The starting design is a nanobody directed at a 4Fe-4S ferredoxin-type domain-containing protein from Desulfitobacterium. All structures and outcomes here are a model's predictions, not experimental measurements.

Target: MPAYILEKLCRGCQRCLRACPREAIKMVAHVAIVEPDQCVECEECMESCMHGAITFRGEDQAGKARQELKQRLMELQTELTDLRARWPAHSLKPSLIIQLEDLEEEIREIREKLANEGMSI

Starting nanobody: QVQLQESGGGLVQAGGSLRLSCTYSGQIDRIKRLGWFRQAPGKERETVATIIVLIEVAQYADAVKGRFTISRDNAKDTVYLEMNSLKPEDTAVYYCASSDTYEGPDDFDNWGQGTQVTVSS

Folding the sequences together gives this model.
Amino acid sequence: MPAYILEKLCRGCQRCLRACPREAIKMVAHVAIVEPDQCVECEECMESCMHGAITFRGEDQAGKARQELKQRLMELQTELTDLRARWPAHSLKPSLIIQLEDLEEEIREIREKLANEGMSI
Amino acid sequence: QVQLQESGGGLVQAGGSLRLSCTYSGQIDRIKRLGWFRQAPGKERETVATIIVLIEVAQYADAVKGRFTISRDNAKDTVYLEMNSLKPEDTAVYYCASSDTYEGPDDFDNWGQGTQVTVSS
Repeated sequence: MPAYILEKLCRGCQRCLRACPREAIKMVAHVAIVEPDQCVECEECMESCMHGAITFRGEDQAGKARQELKQRLMELQTELTDLRARWPAHSLKPSLIIQLEDLEEEIREIREKLANEGMSI
Repeated sequence: QVQLQESGGGLVQAGGSLRLSCTYSGQIDRIKRLGWFRQAPGKERETVATIIVLIEVAQYADAVKGRFTISRDNAKDTVYLEMNSLKPEDTAVYYCASSDTYEGPDDFDNWGQGTQVTVSS
């Protein structure tokens, strides 16, 4: 995907504009904007940005939603590891079972959402 | 439905070791727990070891702690019981079972046909 500027993170410093070898970046109202037809995806602009405002995922809102779901899955795996560490050796603790069931259900829901967005293979 | 098949039983001398295997098939995505159970002649069936699949937490009966290990190979759809320092009182028919719930210490509803373990003095 061509470079895309995250407007909320851009500070208007123009480093990306000067770094672009194709002159694909213009300033509009103090925010950098990429002309996608001119971008060759070399990533020089991203390396020059001090604010992390540049992505090569474009303005794809579905791609952003997918990334957030993947990050939530990673957090849930950490919660499973913490739950394993707290599991009693000898007893059944109903509060831990409820937590495990809640985590399992959230993981299932996220995986279903990822599959339904056409990201299943 | 989940199908379970045990193997690896036999005759072994006291102090010896044996590894039981149980392969499971069918609706295996529903399996939340796997377990090994045993029944000696004239006695009620008792829990030996259980494992929670999602977090791989094992629990053991007091009589087998430190001697037996339950483990799972997800790639082979197989659960194992490694039995060390075997005693004549370990003589029993050993059953593999699965549960689609986390609740109830003995709420297992799919069972194998069992494998005989005989420990001679």

Residues are numbered sequentially along each chain, without an antibody numbering scheme. The nanobody sits against two target helices and the loop between them. In CDR2, I52, L54, I55 and V57 cover a surface formed by target L80, R84, W87 and L100, while Q59 hydrogen-bonds to the target loop's backbone. K32 in CDR1 and Y102 in CDR3 both reach target E104.

## Trial 1: K32T+Y102F

Binder K32 forms a salt bridge with target E104, near the like-charged R108. Binder Y102 lies against target L100, E101 and E104, hydrogen-bonding to the last. Predicted affinity falls, and the model finds no reliable pose. Both polar links to E104 are removed, so either loss could be responsible.

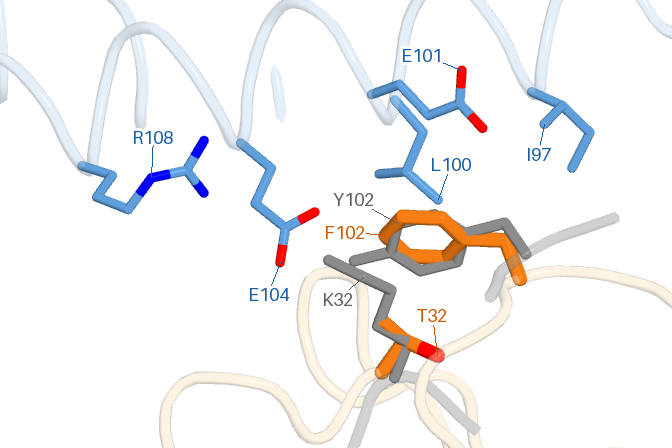
Y102F+K32T near target L100, E101, E104 and R108, with old side chains gray, new ones orange and target residues blue. Only one of the repeated predictions is pictured each time, with dashes for its possible hydrogen bonds; the text counts only contacts that most of the models share.

## Trial 2: I55L+P105Y

Binder I55 touches target L80, R84, W87 and L100, while P105 in CDR3 has no consistent partner. The pair is expected to help and becomes the running best. L55 reaches target L83 and keeps a backbone hydrogen bond to R84; Y105 grazes target L92. Leucine may fit this hydrophobic patch better, though neither replacement is tested alone.

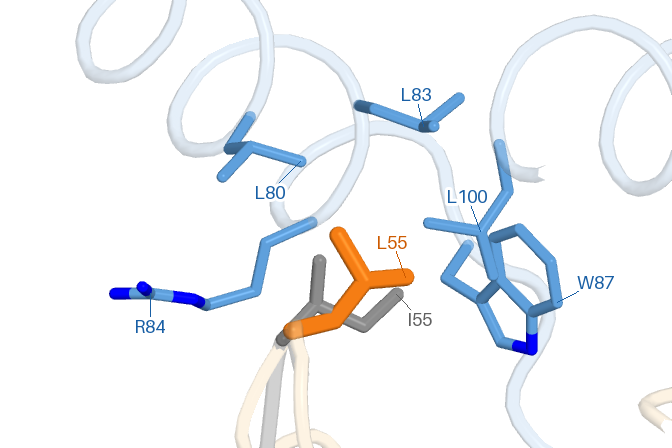
I55L among target L80, L83, R84, W87 and L100.

## Trial 3: I52M+V57S

Binder I52 and V57 both rest on target W87, and V57 also meets R84. This variant is much less likely to bind, by the model, and its placement is uncertain. Flexible methionine and small, polar serine may cover the tryptophan poorly.

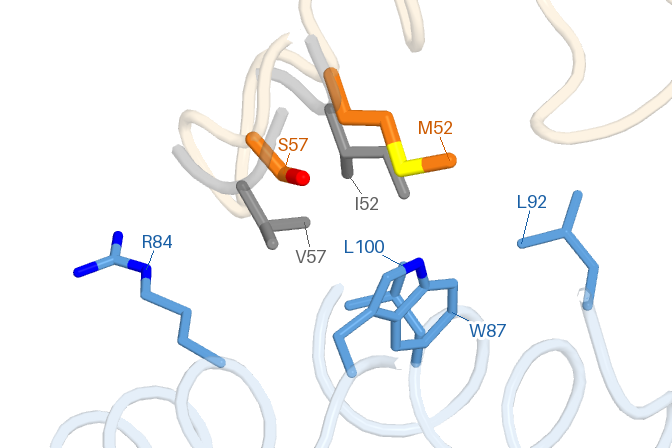
I52M+V57S beside target R84 and W87.

## Trial 4: Y102L

Leucine replaces the binder tyrosine that lies along target L100, E101 and E104. Predicted affinity falls sharply, with no dependable pose. Leucine stays hydrophobic but lacks the flat ring and hydroxyl that probably suit this partly acidic surface.

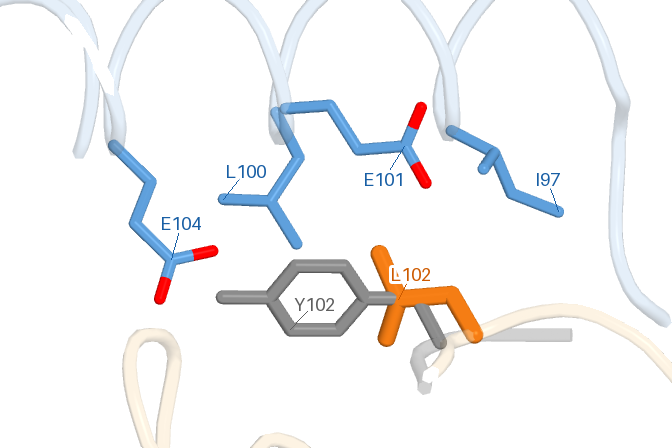
Y102L beside target L100, E101 and E104.

## Trial 5: L54R+Y102I

Binder L54 contacts target L80, L100 and E104, sharing the last two with Y102. The variant scores far below the running best and cannot be placed confidently. Arginine may bring charge too near the target's leucines, but losing the tyrosine could be enough.

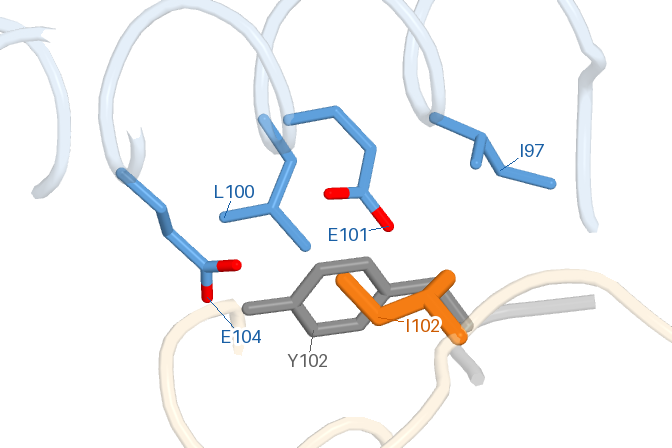
Y102I beside target L100, E101 and E104.

## Trial 6: L55I+G104D

Binder L55 touches target L80, L83, W87 and L100; binder G104 only brushes L92. The pair is predicted to be deleterious. I55 loses L83 and L100, D104 lightly meets target S91 and L92, and binder Q59 trades backbone hydrogen bonds to P88 and S91 for one to A89. This fits a preference for leucine at 55, although the aspartate may contribute.

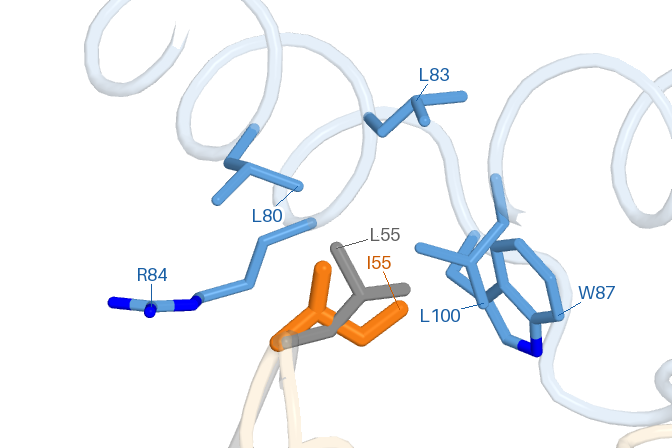
L55I among target L80, L83, W87 and L100.

## Trial 7: L55N

Asparagine replaces the binder leucine nestled among target L80, L83, W87 and L100. The change is expected to hurt badly, and no convincing pose emerges. The two side chains are similar in size, which suggests that the patch disfavors polarity.

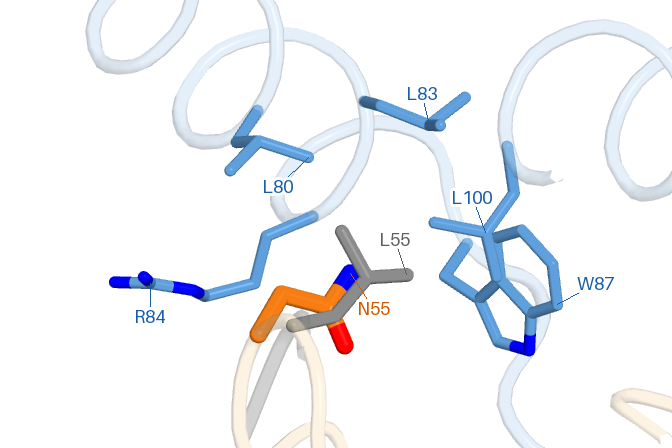
L55N laid onto the earlier design's pose, near target L80, L83, W87 and L100.

## Trial 8: Y102R

Binder Y102, next to target E101 and E104, becomes positively charged. Predicted affinity drops steeply, leaving the pose unresolved. Complementary charge apparently cannot substitute for tyrosine's fit against this helix.

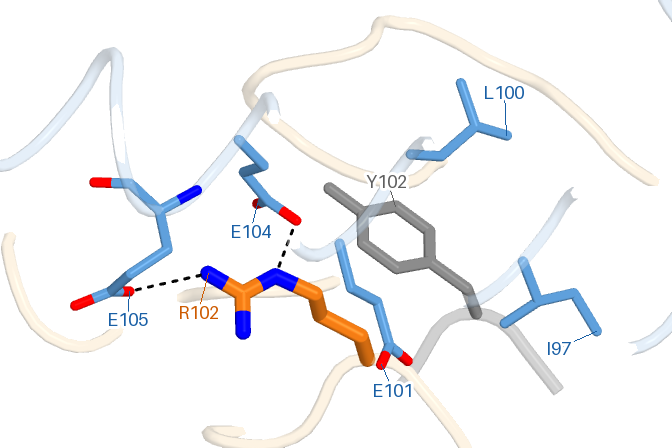
Y102R near target L100, E101, E104 and E105.

## Trial 9: E103W

Binder E103 makes only glancing contact with target L92 and I97. With tryptophan, the design is more likely to bind, by the model, and becomes the running best. W103 lies against target P94, I97 and I98 and hydrogen-bonds to E101. The indole probably helps by covering nonpolar surface while offering a hydrogen-bond donor in place of a negative charge.

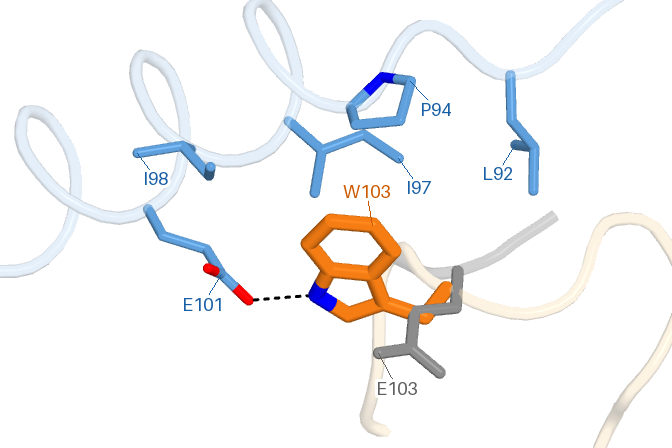
E103W beside target P94, I97, I98 and E101.

## Trial 10: K32Y+V57E

Binder K32 pairs with target E104, and V57 rests against target R84 and W87. The replacements are predicted to be strongly deleterious, and the model settles on no pose. The lost salt bridge, a carboxylate beside W87, or both could explain this.

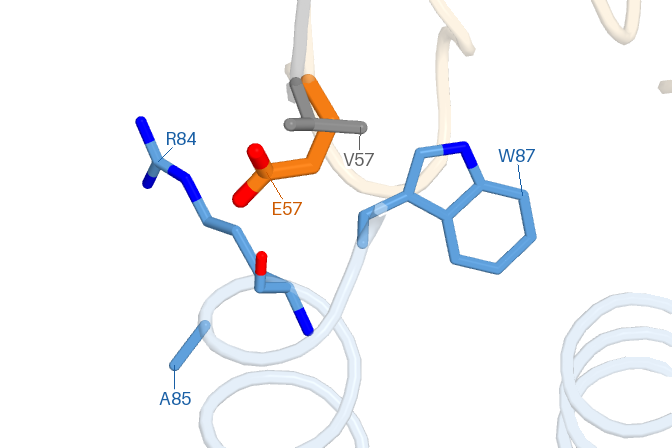
V57E laid onto the earlier design's pose, near target R84, A85 and W87.

## Trial 11: Y102G

Binder Y102 now touches target I97 as well as L100, E101 and E104. Without its side chain, the design scores far below the running best. G102 makes no lasting contact, and binder W103 shifts from target P94 and I98 toward L100. The tyrosine may therefore also help position its neighbor.

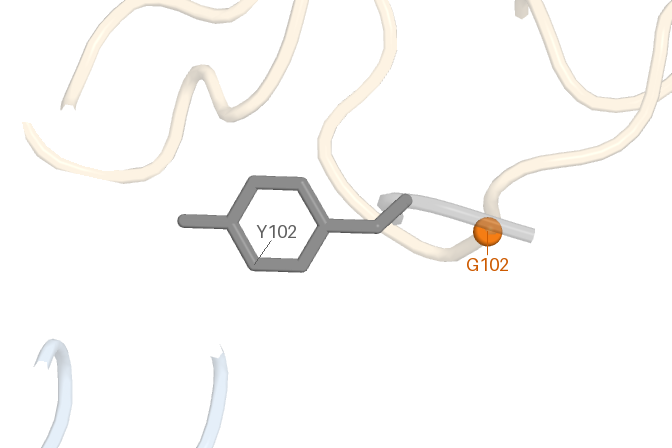
Y102G, with the old binder laid onto the new pose and no target residue close enough to draw.

## Trial 12: L54A

Binder L54 spans target L80, L100 and E104. Shortening it is expected to hurt. A54 loses L80 and hardly reaches the other two, probably leaving hydrophobic surface uncovered.

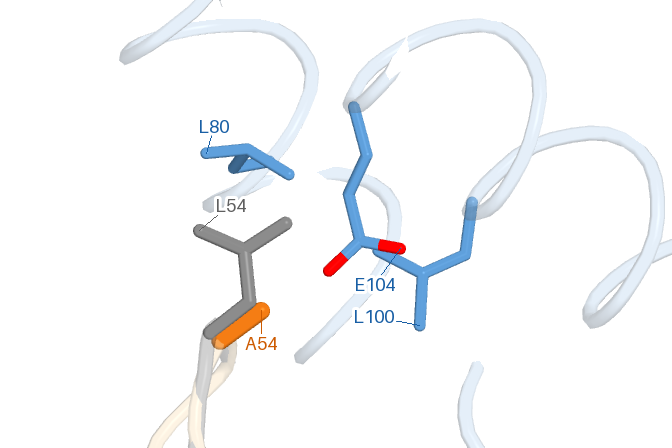
L54A near target L80, L100 and E104.

## Trial 13: R30E+E56D

Binder R30 in CDR1 has no stable target contact, and E56 makes a backbone hydrogen bond to target R84. Predicted affinity rises, and the pair is carried forward.

E30 still has no regular partner, and D56 keeps the same bond. Elsewhere, binder V53 gains a backbone hydrogen bond to target H30, L54 meets target A29, and framework N74 bonds to the backbone of target R11, while binder K65 loses its bond to H90. The wider interface may account for the gain, but the replaced residues' own contacts do not explain it.

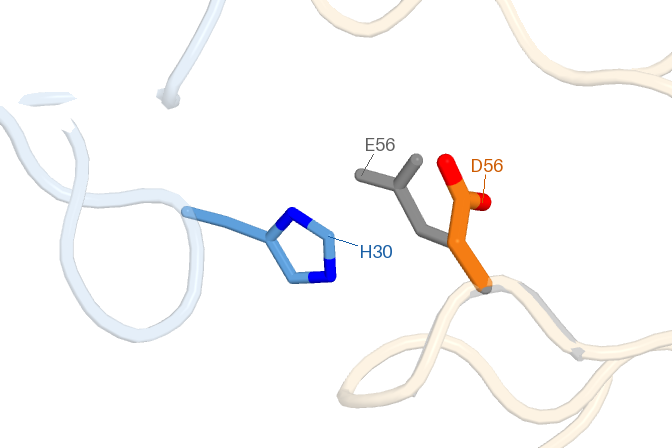
E56D near target H30, with the old binder laid onto the new pose.

## Trial 14: L55A+D56N

Binder L55 contacts target L80, L83, R84, W87 and L100, and D56 bonds to R84 through the backbone. The variant is far less likely to bind, by the model, with no trustworthy pose. Alanine probably underfills the patch, though the lost charge at 56 may also matter.

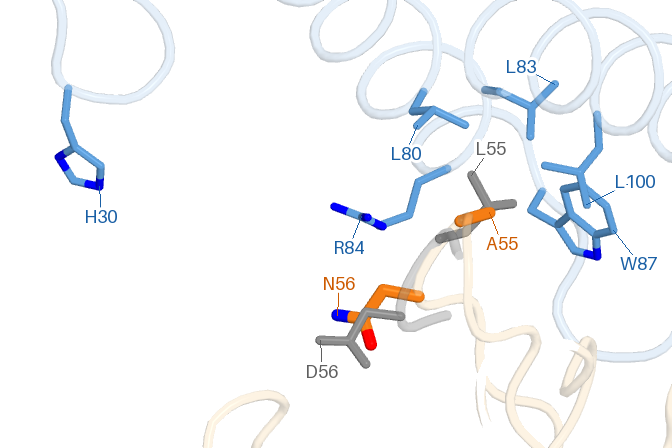
L55A+D56N near target H30, L80, L83, R84, W87 and L100.

## Trial 15: Y102F

This replacement removes only the hydroxyl through which binder Y102 bonds to target E104. It scores below the running best. F102 keeps its contacts with L100, E101 and E104 but loses the bond and I97. The links to target R11, A29 and H30 gained in trial 13 disappear, while binder K65 regains its bond to H90. Both ring and hydroxyl seem to contribute, since the other single replacements here fare worse.

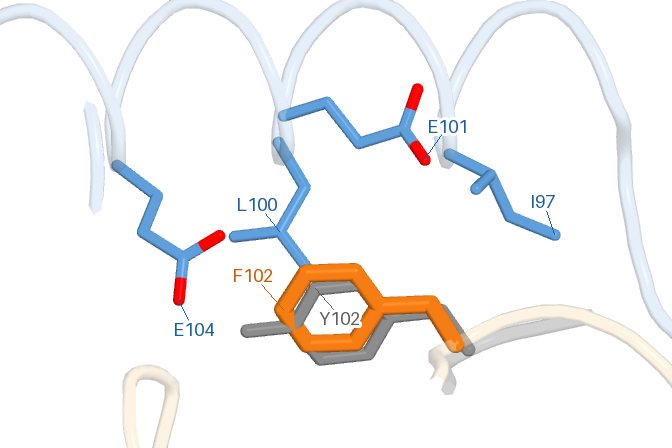
Y102F beside target I97, L100, E101 and E104.

## Trial 16: L54F

Binder L54 sits among target A29, L80, L100 and E104. With phenylalanine, predicted affinity falls. F54 reaches target I107 but loses A29, and binder V53, N74 and A75 lose their links to target H30, R11 and C13. The larger ring may nudge the nanobody away from those loops.

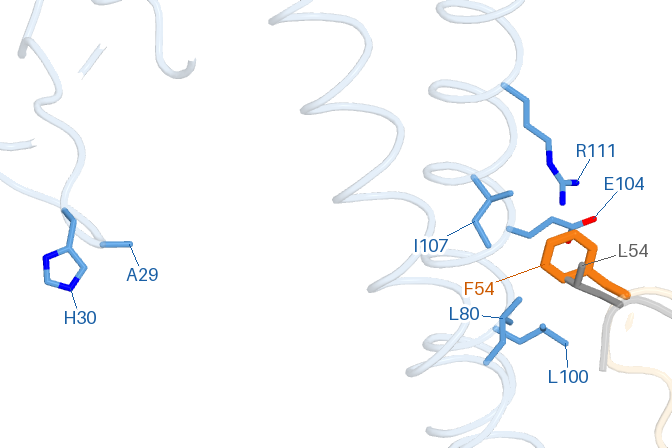
F54 from the L54F replacement among target A29, H30, L80, L100, E104 and I107.

## Trial 17: I52L+L55P

Binder I52 leans on target W87, and L55 fills the adjoining patch, with a backbone hydrogen bond to R84. The pair is expected to hurt greatly, and the pose is uncertain. Proline may distort CDR2 and leave the patch underfilled; the effect of L52 cannot be separated.

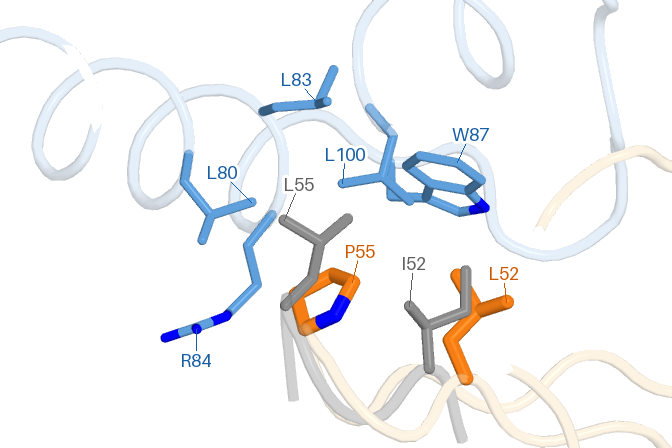
L55P+I52L near target L80, L83, R84, W87 and L100.

## Trial 18: L55Y+Y102V

Binder L55 and Y102 both touch target L100, the former also meeting W87 and the latter bonding to E104. Predicted affinity falls sharply, and no reliable pose is found. Tyrosine may crowd position 55, while valine offers neither ring nor hydroxyl at 102.

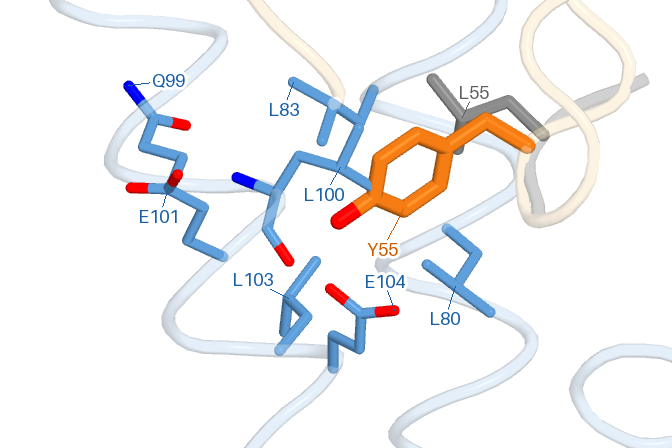
L55Y laid onto the earlier design's pose, near target L80, L83, L100 and E104.

## The resulting design

The overall best comes from trial 13 and carries R30E+I55L+E56D+E103W+P105Y. It scores far above the starting design, although the model is only moderately confident in its interface.

Final nanobody: QVQLQESGGGLVQAGGSLRLSCTYSGQIDEIKRLGWFRQAPGKERETVATIIVLLDVAQYADAVKGRFTISRDNAKDTVYLEMNSLKPEDTAVYYCASSDTYWGYDDFDNWGQGTQVTVSS

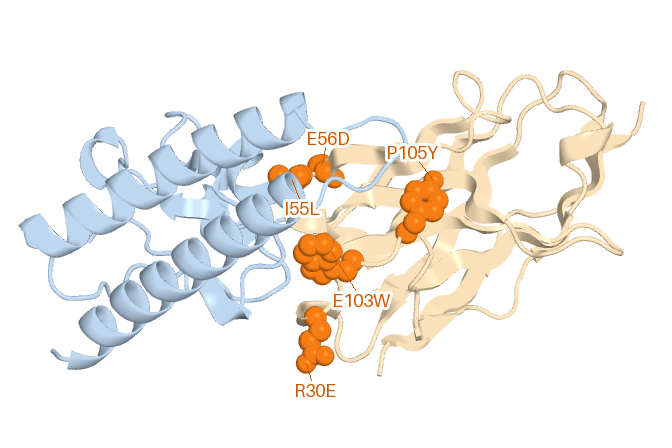
The whole final complex, with the target pale blue, the binder pale orange and side chains that differ from the start as orange spheres.

## What this target wants

The predictions favor a close hydrophobic fit in CDR2, with leucines at binder positions 54 and 55 covering target L80, L83, W87 and L100. In CDR3 they favor tyrosine at 102, whose ring lies on the helix and whose hydroxyl bonds to target E104, and tryptophan at 103, which covers target P94, I97 and I98 and bonds to E101.

Support is less direct for keeping binder K32 paired with target E104 and binder I52 and V57 against W87, since these change only in combinations. The same caution applies to binder E30, D56 and Y105.

The predictions disfavor shrinking or enlarging binder L54, making position 55 polar, and every tested substitute for Y102, even one whose charge complements the nearby glutamates.